# Tuning a minibinder against a GST C-terminal domain

The target is a GST C-terminal domain-containing protein from Pseudictyota dubia, and the sequence shown may be just one domain of it.

Target sequence: MQRYAAKKAGFYPTDDIDALVCDECCDTLEEFLLKFPFAAKDEEEKKAKRAEFVKGPMTEISKFIEQKIQDAGGKGFVASGPSVADIMLMVNVKSVESGFMDYINTDFYTNYPGITAVTTAMKEHPKVKAYYDSLN

Starting minibinder, 91 residues: SEKEEKKKKRKKKKKIVRELVSEIASILSSNEIPSSERRSIKALISIAQAVLDSDDDDDDDIEEDDDLELLFFILLRIRNLLKAIVAPKNQ

Predicted complex (target, then binder):
């Protein structure tokens, strides 16, 4: 479903290697959601679970994605051009930076220059920027 | 006071989620989306509305924010994917 829509919108790579990287990154970013500790019995447990998530899965996912961006040349896209993986990455970053997720430090991604570059590039992308500008 | 602060925070989070739902609904009404995606997103909107409505009348202090955080993440993802699909000009 996401891949079909991305193909129609021009957000899916045509090169087979780039498509493999895009798909792999999408799966890894989905892992963020699957492993995120949404449920807790109280605020103390919530804080502890979120701290463990940040040190473990969140860091592992971020290092993996950062490495893929660096392997692609570090030009602000996951797989050599804007794709659905870059949109999903931007959403993950925005959800953290917004402060909506309790006990997750909003400055976490400042340690990942490739991820920061992708997020910046996606905000400046003509399709994405035009939409955000129309909301204001 | 801690109780009131937590309730105020949840109310603010609900407002943000309501705005996302409204924005997604507006995109659906103004654009042609494949019918299978339209049905899936409408089902999610219905679930989101149920969560937003059921918690407004409760004085239950045991209420968790996990339902709103999950909804926020999913709705934010859908909103941004829809924006990419309906944006003009990527030939």
């Amino acid at each position: 479903m996401q891949r079909y829509a991305a193909k129609k919108a021009g957000f899916y790579p045509t090169d087979d290697i780039d498509a493999l990287v895009c798909d792999e990154c999408c799966d890894t970013l989905e892992e963020f959601l699957l492993k995120f500790p949404f449920a807790a019995k109280d605020e103390e447990e919530k804080k502890a679970k979120r701290a463990e998530f940040v040190k473990g899965p969140m860091t592992e996912i971020s290092k993996f994605i950062e490495q893929k961006i660096q392997d692609a040349g570090g030009k602000g896209f996951v797989a050599s051009g804007p794709s659905v993986a870059d949109i999903m990455l931007m959403v993950n970053v925005k959800s953290v930076e917004s402060g909506f997720m309790d006990y997750i430090n909003t400055d976490f991604y400042t340690n990942y220059p490739g991820i920061t570059a992708v997020t910046t590039a996606m905000k400046e992308h003509p399709k994405v920027k035009a939409y955000y500008d129309s909301l204001n | 006071s801690e109780k009131e602060e937590k309730k105020k925070k949840r109310k603010k989070k609900k407002k943000i989620v309501r705005e996302l739902v409204s924005e997604i609904a507006s995109i659906l009404s103004s654009n042609e989306i494949p019918s299978s995606e339209r049905r899936s997103i409408k089902a999610l909107i219905s679930i989101a509305q149920a969560v937003l409505d059921s918690d407004d009348d409760d004085d239950d202090d045991i209420e968790e924010d996990d339902d709103l955080e999950l909804l926020f993440f999913i709705l934010l993802r859908i909103r941004n994917l829809l924006k990419a699909i309906v944006a003009p000009k990527n030939q």

All structures and binding effects described here come from computation, not measurement.

The binder meets the target mainly through its third helix. At one end of the site, binder Glu69 and Phe72 lie against a target loop carrying Phe100, Met101 and Asp102, which the binder's first helix also touches. In the middle, binder Phe73 and Leu76 rest on the target's helices, near Leu33, Val91 and Ser95. The far end of the third helix reaches target Phe11, Ile87 and Tyr131.

Each design below is made from the best design so far and compared with it.

## E64R/E69R/F72I

The E64R/E69R/F72I variant is predicted to bind much more weakly than the starting design. It yields no reliable bound structure, so only the old contacts offer clues. Binder Glu69 normally forms a salt bridge with target Arg50, which an arginine would probably repel, and F72I removes a ring from beside target Phe100 and Met101. The three substitutions cannot be judged separately, and all are dropped.

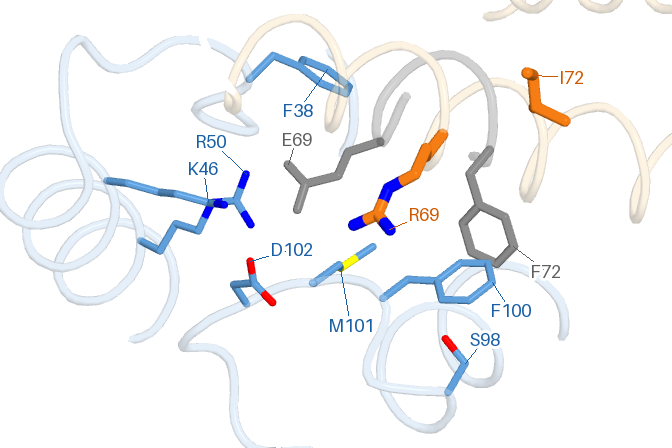
E69R and F72I near target Arg50, Phe100 and Met101, with old side chains gray, new ones orange and target residues blue. The close-ups each come from a single predicted structure, whose polar contacts are dashed; the text counts only contacts that most of the models share.

## L70R

Relative to the starting design, L70R greatly strengthens the predicted association. Both leucine and arginine at this third-helix position lean against target Phe38. Arginine can lay its flat, charged tip on an aromatic ring, and it may also temper this very acidic stretch of the binder. Nearby, binder Glu69 gains a salt bridge to target Lys46, and binder Asp65 no longer sits close to the like-charged target Asp102. L70R is carried forward.

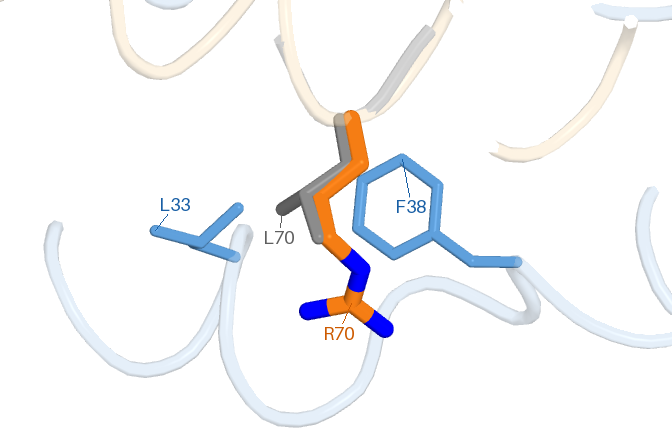
L70R beside target Leu33 and Phe38.

## K9H/L76N/L81H

K9H/L76N/L81H is expected to make the binder far inferior to the best design so far. Binder Leu76 covers target Val91, Lys94 and Ser95, whereas the polar asparagine touches only Val91. In the first helix, position 9 trades its salt bridge with target Asp102 for a hydrogen bond. Either loss could matter, while position 81 keeps its contact with target Gln2.

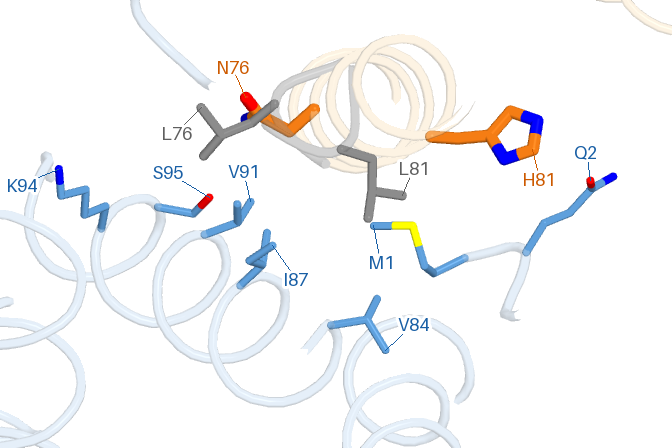
L76N and L81H with target Gln2, Val91, Lys94 and Ser95.

## N80D/K83V

Predicted affinity improves after N80D/K83V. Binder Asp80 keeps the asparagine's contact with target Val91, adds Met90 and forms a salt bridge with Lys94. Binder Val83 gives up the lysine's hydrogen bond to target Tyr132 but nestles among Val128, Tyr131 and Tyr132. Charge pairing and nonpolar packing may both contribute, and both substitutions are kept.

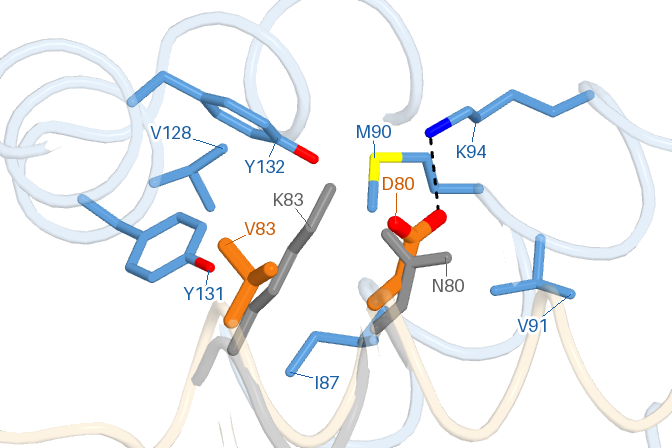
N80D and K83V with target Val91, Lys94, Val128, Tyr131 and Tyr132.

## D80N/V86T

The D80N/V86T variant is modelled as a weaker binder than the best design so far. Restoring asparagine at position 80 preserves contact with target Met90 and Val91 but removes the salt bridge to Lys94. Position 86 has no persistent target contact before or after, so the lost charge is the likelier cause, though it is not isolated here.

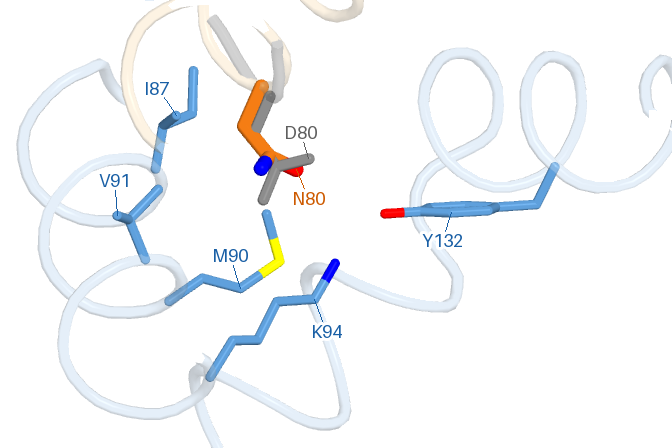
D80N beside target Met90, Val91 and Lys94.

## S26K

S26K leaves the predicted association about where it is in the best design so far. Neither serine nor lysine at this first-helix position steadily touches the target, which probably explains the indifference. Serine stays.

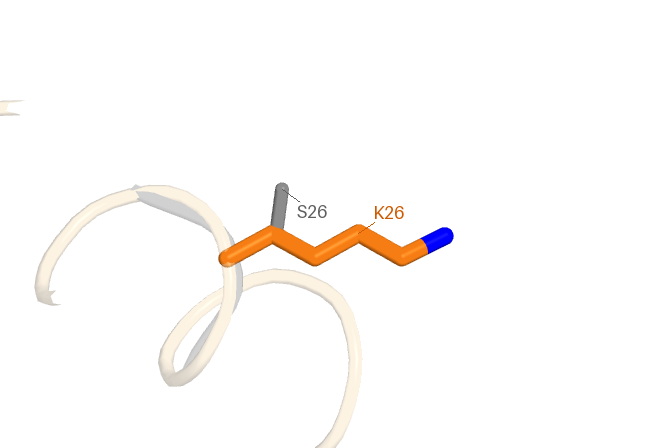
S26K, with no target residue close enough to draw.

## F72V

F72V is predicted to make the binder far inferior to the best design so far. The phenylalanine ring spans target Ser95, Phe100 and Met101, while valine reaches only Phe100. The effect spreads to the first helix: binder Ile16 and Val17 lose touch with target Phe100, and binder Lys13 loses its hydrogen bond to that residue's backbone. Phe72 thus seems to help seat the target loop against both binder helices.

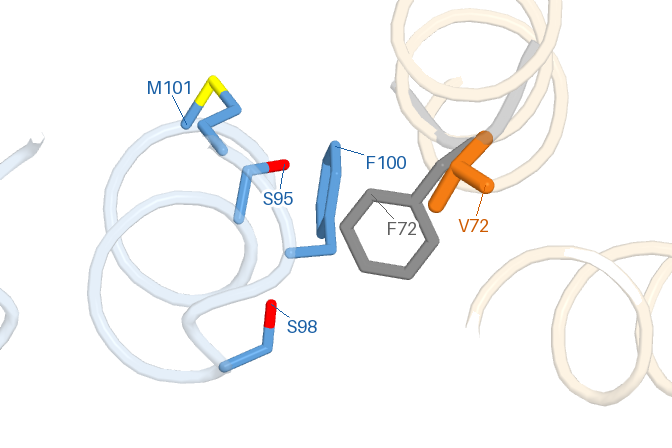
F72V with target Ser95, Ser98, Phe100 and Met101.

## K7R/I62M/F72I

Computed affinity falls sharply after K7R/I62M/F72I. Like valine, isoleucine at position 72 retains only target Phe100, and the first helix again loses contacts there. Binder Met62 covers less of the target than Ile62 does, and position 7 stays off the interface. The resemblance to F72V suggests that a branched aliphatic side chain cannot replace the ring, although the other substitutions may contribute.

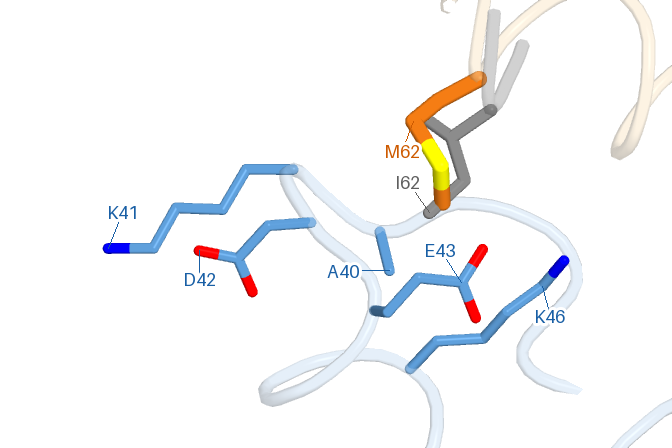
I62M beside target Ala40, Lys41, Asp42, Glu43 and Lys46.

## L68V/L76V/I85L

The L68V/L76V/I85L variant is a much weaker predicted binder than the best design so far. Binder Val68 still touches target Phe100, and binder Leu85 adds target Ala6 and Phe11 to its neighbours. At position 76, however, the shorter valine only grazes target Val91 and Ser95 and loses Lys94. Lost reach in the middle of the site is a plausible cause.

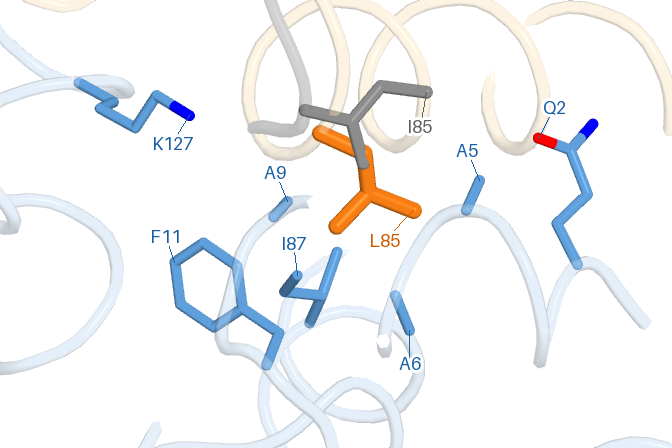
I85L among target Ala5, Ala6, Ala9 and Phe11.

## A84M/P88L

Relative to the best design so far, A84M/P88L hardly alters the modelled association. Methionine adds target Val128 to the alanine's contacts with Phe11 and Ile87. Leu88, in the binder's tail, newly reaches target Phe11 and Lys127. Binder Ile27 and Ile62 lose contacts elsewhere, perhaps offsetting these gains, and the pair is not kept.

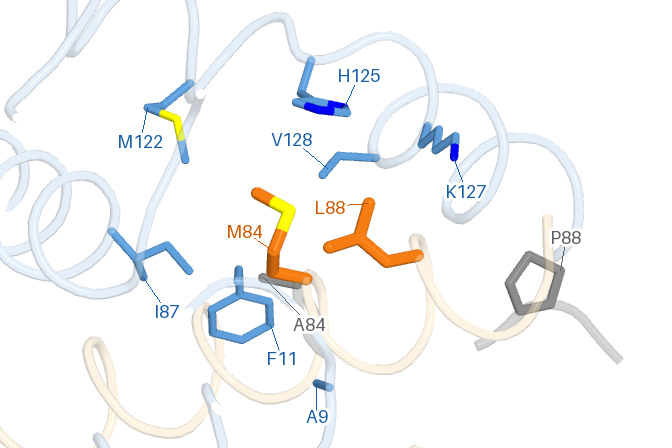
A84M and P88L with target Phe11, Ile87, Lys127 and Val128.

## I62F/R70Y/F72R

For binding the target, I62F/R70Y/F72R is expected to be inferior to the best design so far. Binder Phe62 keeps most of the isoleucine's contacts, and binder Tyr70 still meets target Phe38. Arginine at position 72 loses target Ser95 and Met101 but stays against Phe100 and hydrogen-bonds to Ser98. That may partly compensate for the missing ring, since the drop is milder than with F72V.

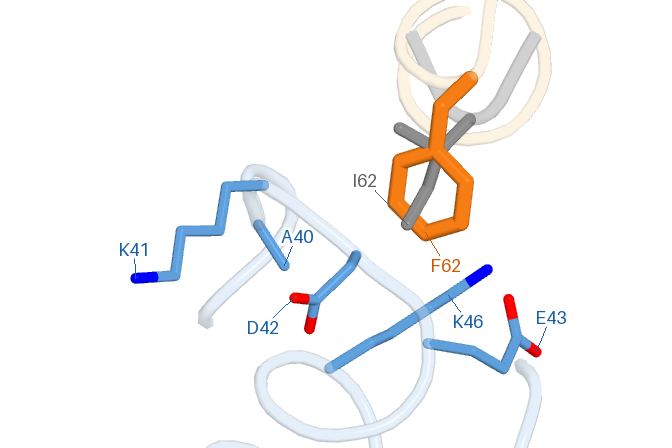
I62F near target Ala40, Asp42, Glu43 and Lys46.

## I62M

Predicted affinity is essentially unchanged after I62M alone. Methionine keeps target Asp42 and Glu43 while letting go of Ala40, Lys41 and Lys46, so those peripheral contacts appear dispensable. This also points more firmly to F72I as the problem in K7R/I62M/F72I. The binder retains Ile62.

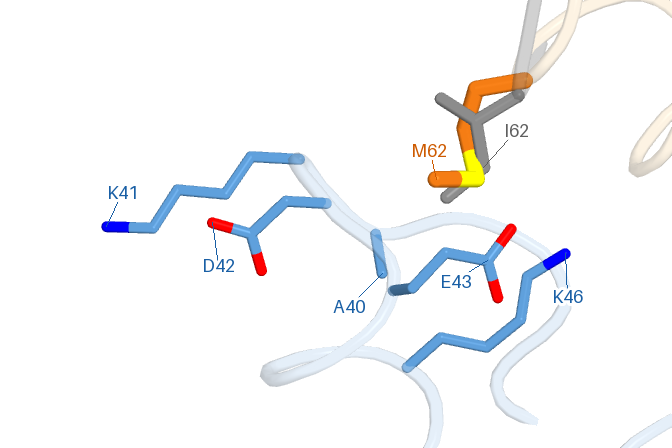
I62M with target Ala40 through Glu43, and Lys46.

## A84M

The A84M variant is predicted to bind about as well as the best design so far. Methionine keeps target Phe11 and Ile87, reaches His125, and makes a backbone hydrogen bond to Lys127, while binder Val83 loses target Tyr132. There seems to be room for the larger side chain, but it brings no clear benefit alone and is not adopted here.

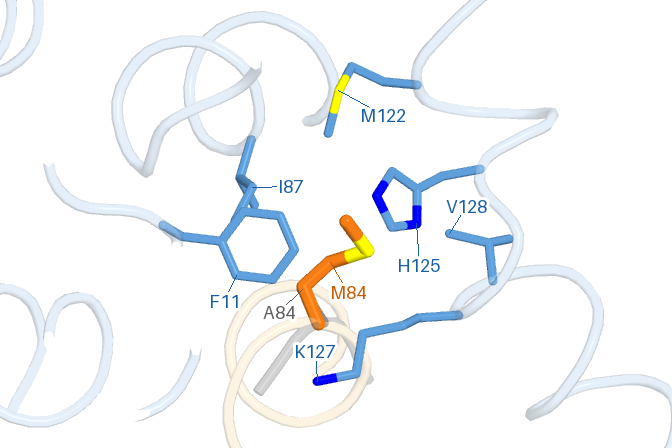
A84M among target Phe11, Ile87, His125 and Lys127.

## I62M/R77F/L81F

I62M/R77F/L81F does not appreciably shift the computed association. Position 77 exchanges a salt bridge with target Glu30 for contacts with Gln2 and Met88. Position 81 moves from target Ile87 to Gln2, Ala5, Ala6 and Val84, and binder Met62 again covers less than isoleucine. New aromatic packing may balance the lost charge pair. The best design so far stands.

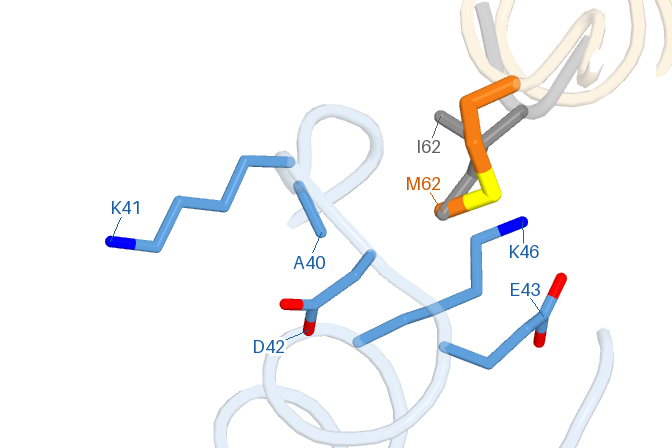
I62M alongside target Asp42, Glu43 and Lys46.

## E69R/R70E/V83I

E69R/R70E/V83I is predicted to leave the binder far inferior to the best design so far. Its placement on the target is too uncertain to read new contacts. Reversing the charge at position 69 would put arginine where glutamate pairs with target Lys46 and Arg50, and R70E removes the favourable arginine beside target Phe38. Both look more disruptive than the conservative V83I.

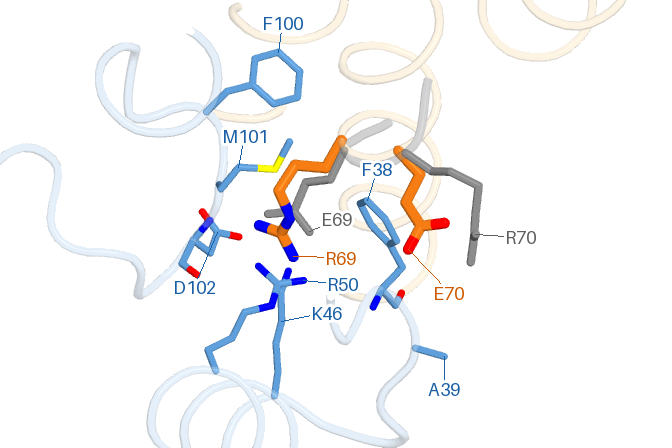
E69R and R70E laid onto the earlier design's pose, near target Phe38, Lys46 and Arg50.

## E69Y/R70M/R77V

Expected affinity is greatly reduced after E69Y/R70M/R77V. Again, no dependable complex emerges. The substitutions remove the binder charges that pair with target Lys46, Arg50 and Glu30, along with the arginine beside target Phe38. Every design so far without a reliable placement lacks the acid at position 69, which is suggestive, though each carries other changes.

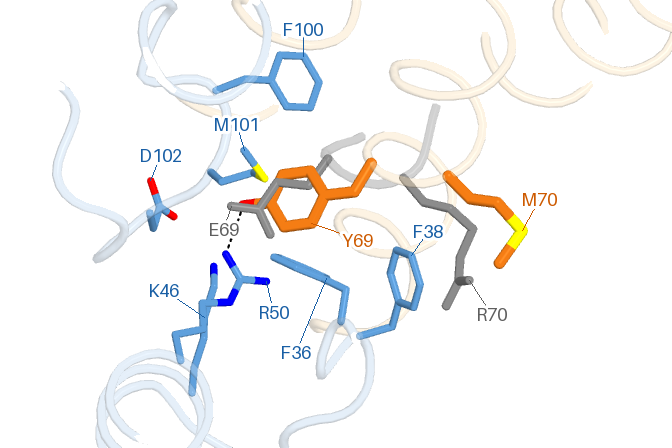
E69Y and R70M near target Phe38, Lys46, Arg50 and Met101.

## S40E/L81Y

The S40E/L81Y variant is little different from the best design so far in predicted binding. Position 40, on the binder's second helix, makes no lasting target contact in either form. Tyrosine at position 81 touches target Gln2 where leucine touches Ile87, apparently an even exchange. The pair is set aside.

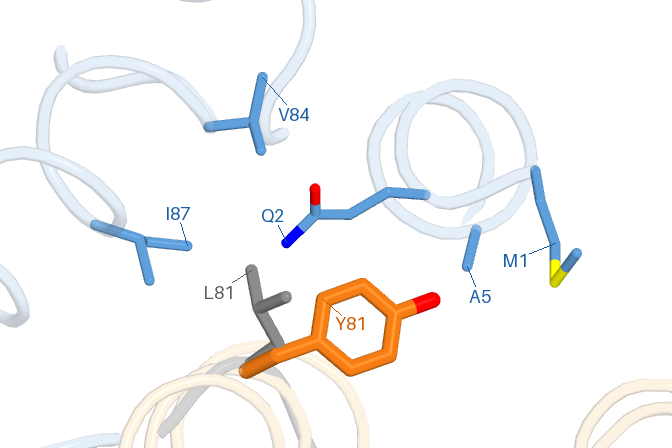
L81Y with target Gln2, Ala5 and Ile87.

## E69D

Relative to the best design so far, E69D leaves the modelled association about the same. The shorter aspartate keeps the salt bridge to target Arg50 and contacts with Phe38 and Met101. It gives up target Lys46, Phe100 and the backbone hydrogen bond to Asp102, but also escapes that residue's negative charge. An acid that reaches Arg50 may be the main requirement. Glutamate stays.

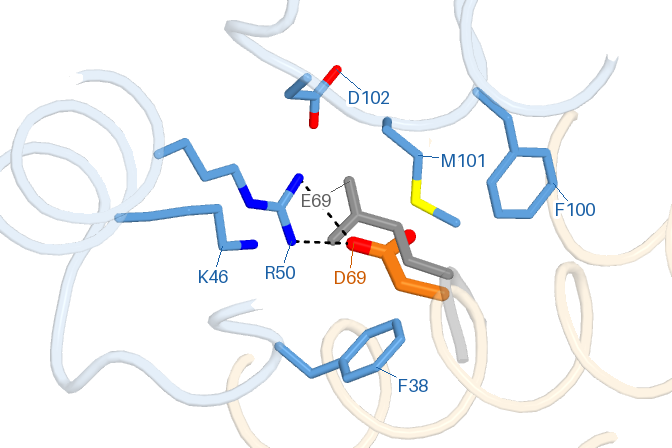
E69D with target Phe38, Lys46, Arg50, Met101 and Asp102.

## D66A/L81Y/A84M

D66A/L81Y/A84M is predicted to make the binder superior to the best design so far. Binder Met84 fits among target Phe11, Ile87, His125 and Val128, with a backbone hydrogen bond to Lys127, and binder Tyr81 again meets target Gln2. Alanine at position 66 keeps target Phe38 but loses the aspartate's salt bridges to Lys46 and Arg50 and its hydrogen bond to the Ala40 backbone.

The contacts do not readily explain the gain. Since A84M and S40E/L81Y each change little, D66A may help by thinning a crowded acidic patch, or the substitutions may work only together. All three are kept.

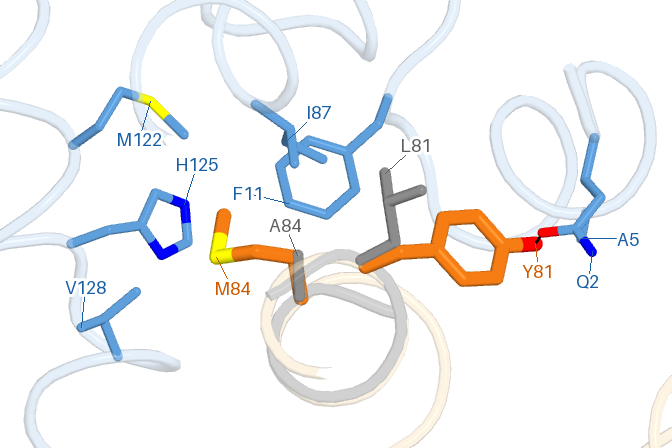
A84M and L81Y with target Gln2, Phe11, Ile87, His125 and Val128.

## The final design: D66A/L70R/N80D/L81Y/K83V/A84M

The best design overall has this sequence: SEKEEKKKKRKKKKKIVRELVSEIASILSSNEIPSSERRSIKALISIAQAVLDSDDDDDDDIEEDADLERLFFILLRIRDYLVMIVAPKNQ

It is predicted to bind far better than the starting design, and its interface is modelled with confidence.

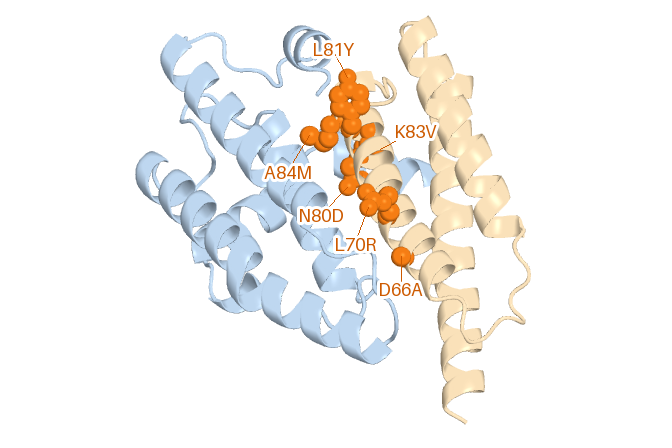
The final complex, with the target pale blue, the binder pale orange and side chains that differ from the start as orange spheres.

## What this target wants from a binder

The predictions favor a nonpolar core on the binder's third helix. The clearest case is phenylalanine at position 72, against target Ser95, Phe100 and Met101. Leucine at 76 appears to suit the surface around target Val91, though it is only ever replaced alongside other residues. Binder Phe73 and the first helix's Lys13, Ile16 and Val17 also line this region but are untested.

Around that core, they favor well-placed charges: glutamate or aspartate at 69 facing target Arg50, arginine at 70 beside target Phe38, and probably aspartate at 80 facing target Lys94. L70R gives the only large predicted gain. At the far end, valine at 83 and methionine at 84 suit the patch around target Val128, though each improves predicted binding only as part of a combination. Positions 26, 40, 62 and 81 tolerate some variation.

The changes to avoid are small or branched replacements for Phe72 and, less certainly, short or polar residues at 76 and loss of the acid at 69 or 80. Extra contacts at the edge of the site do not by themselves promise better predicted binding.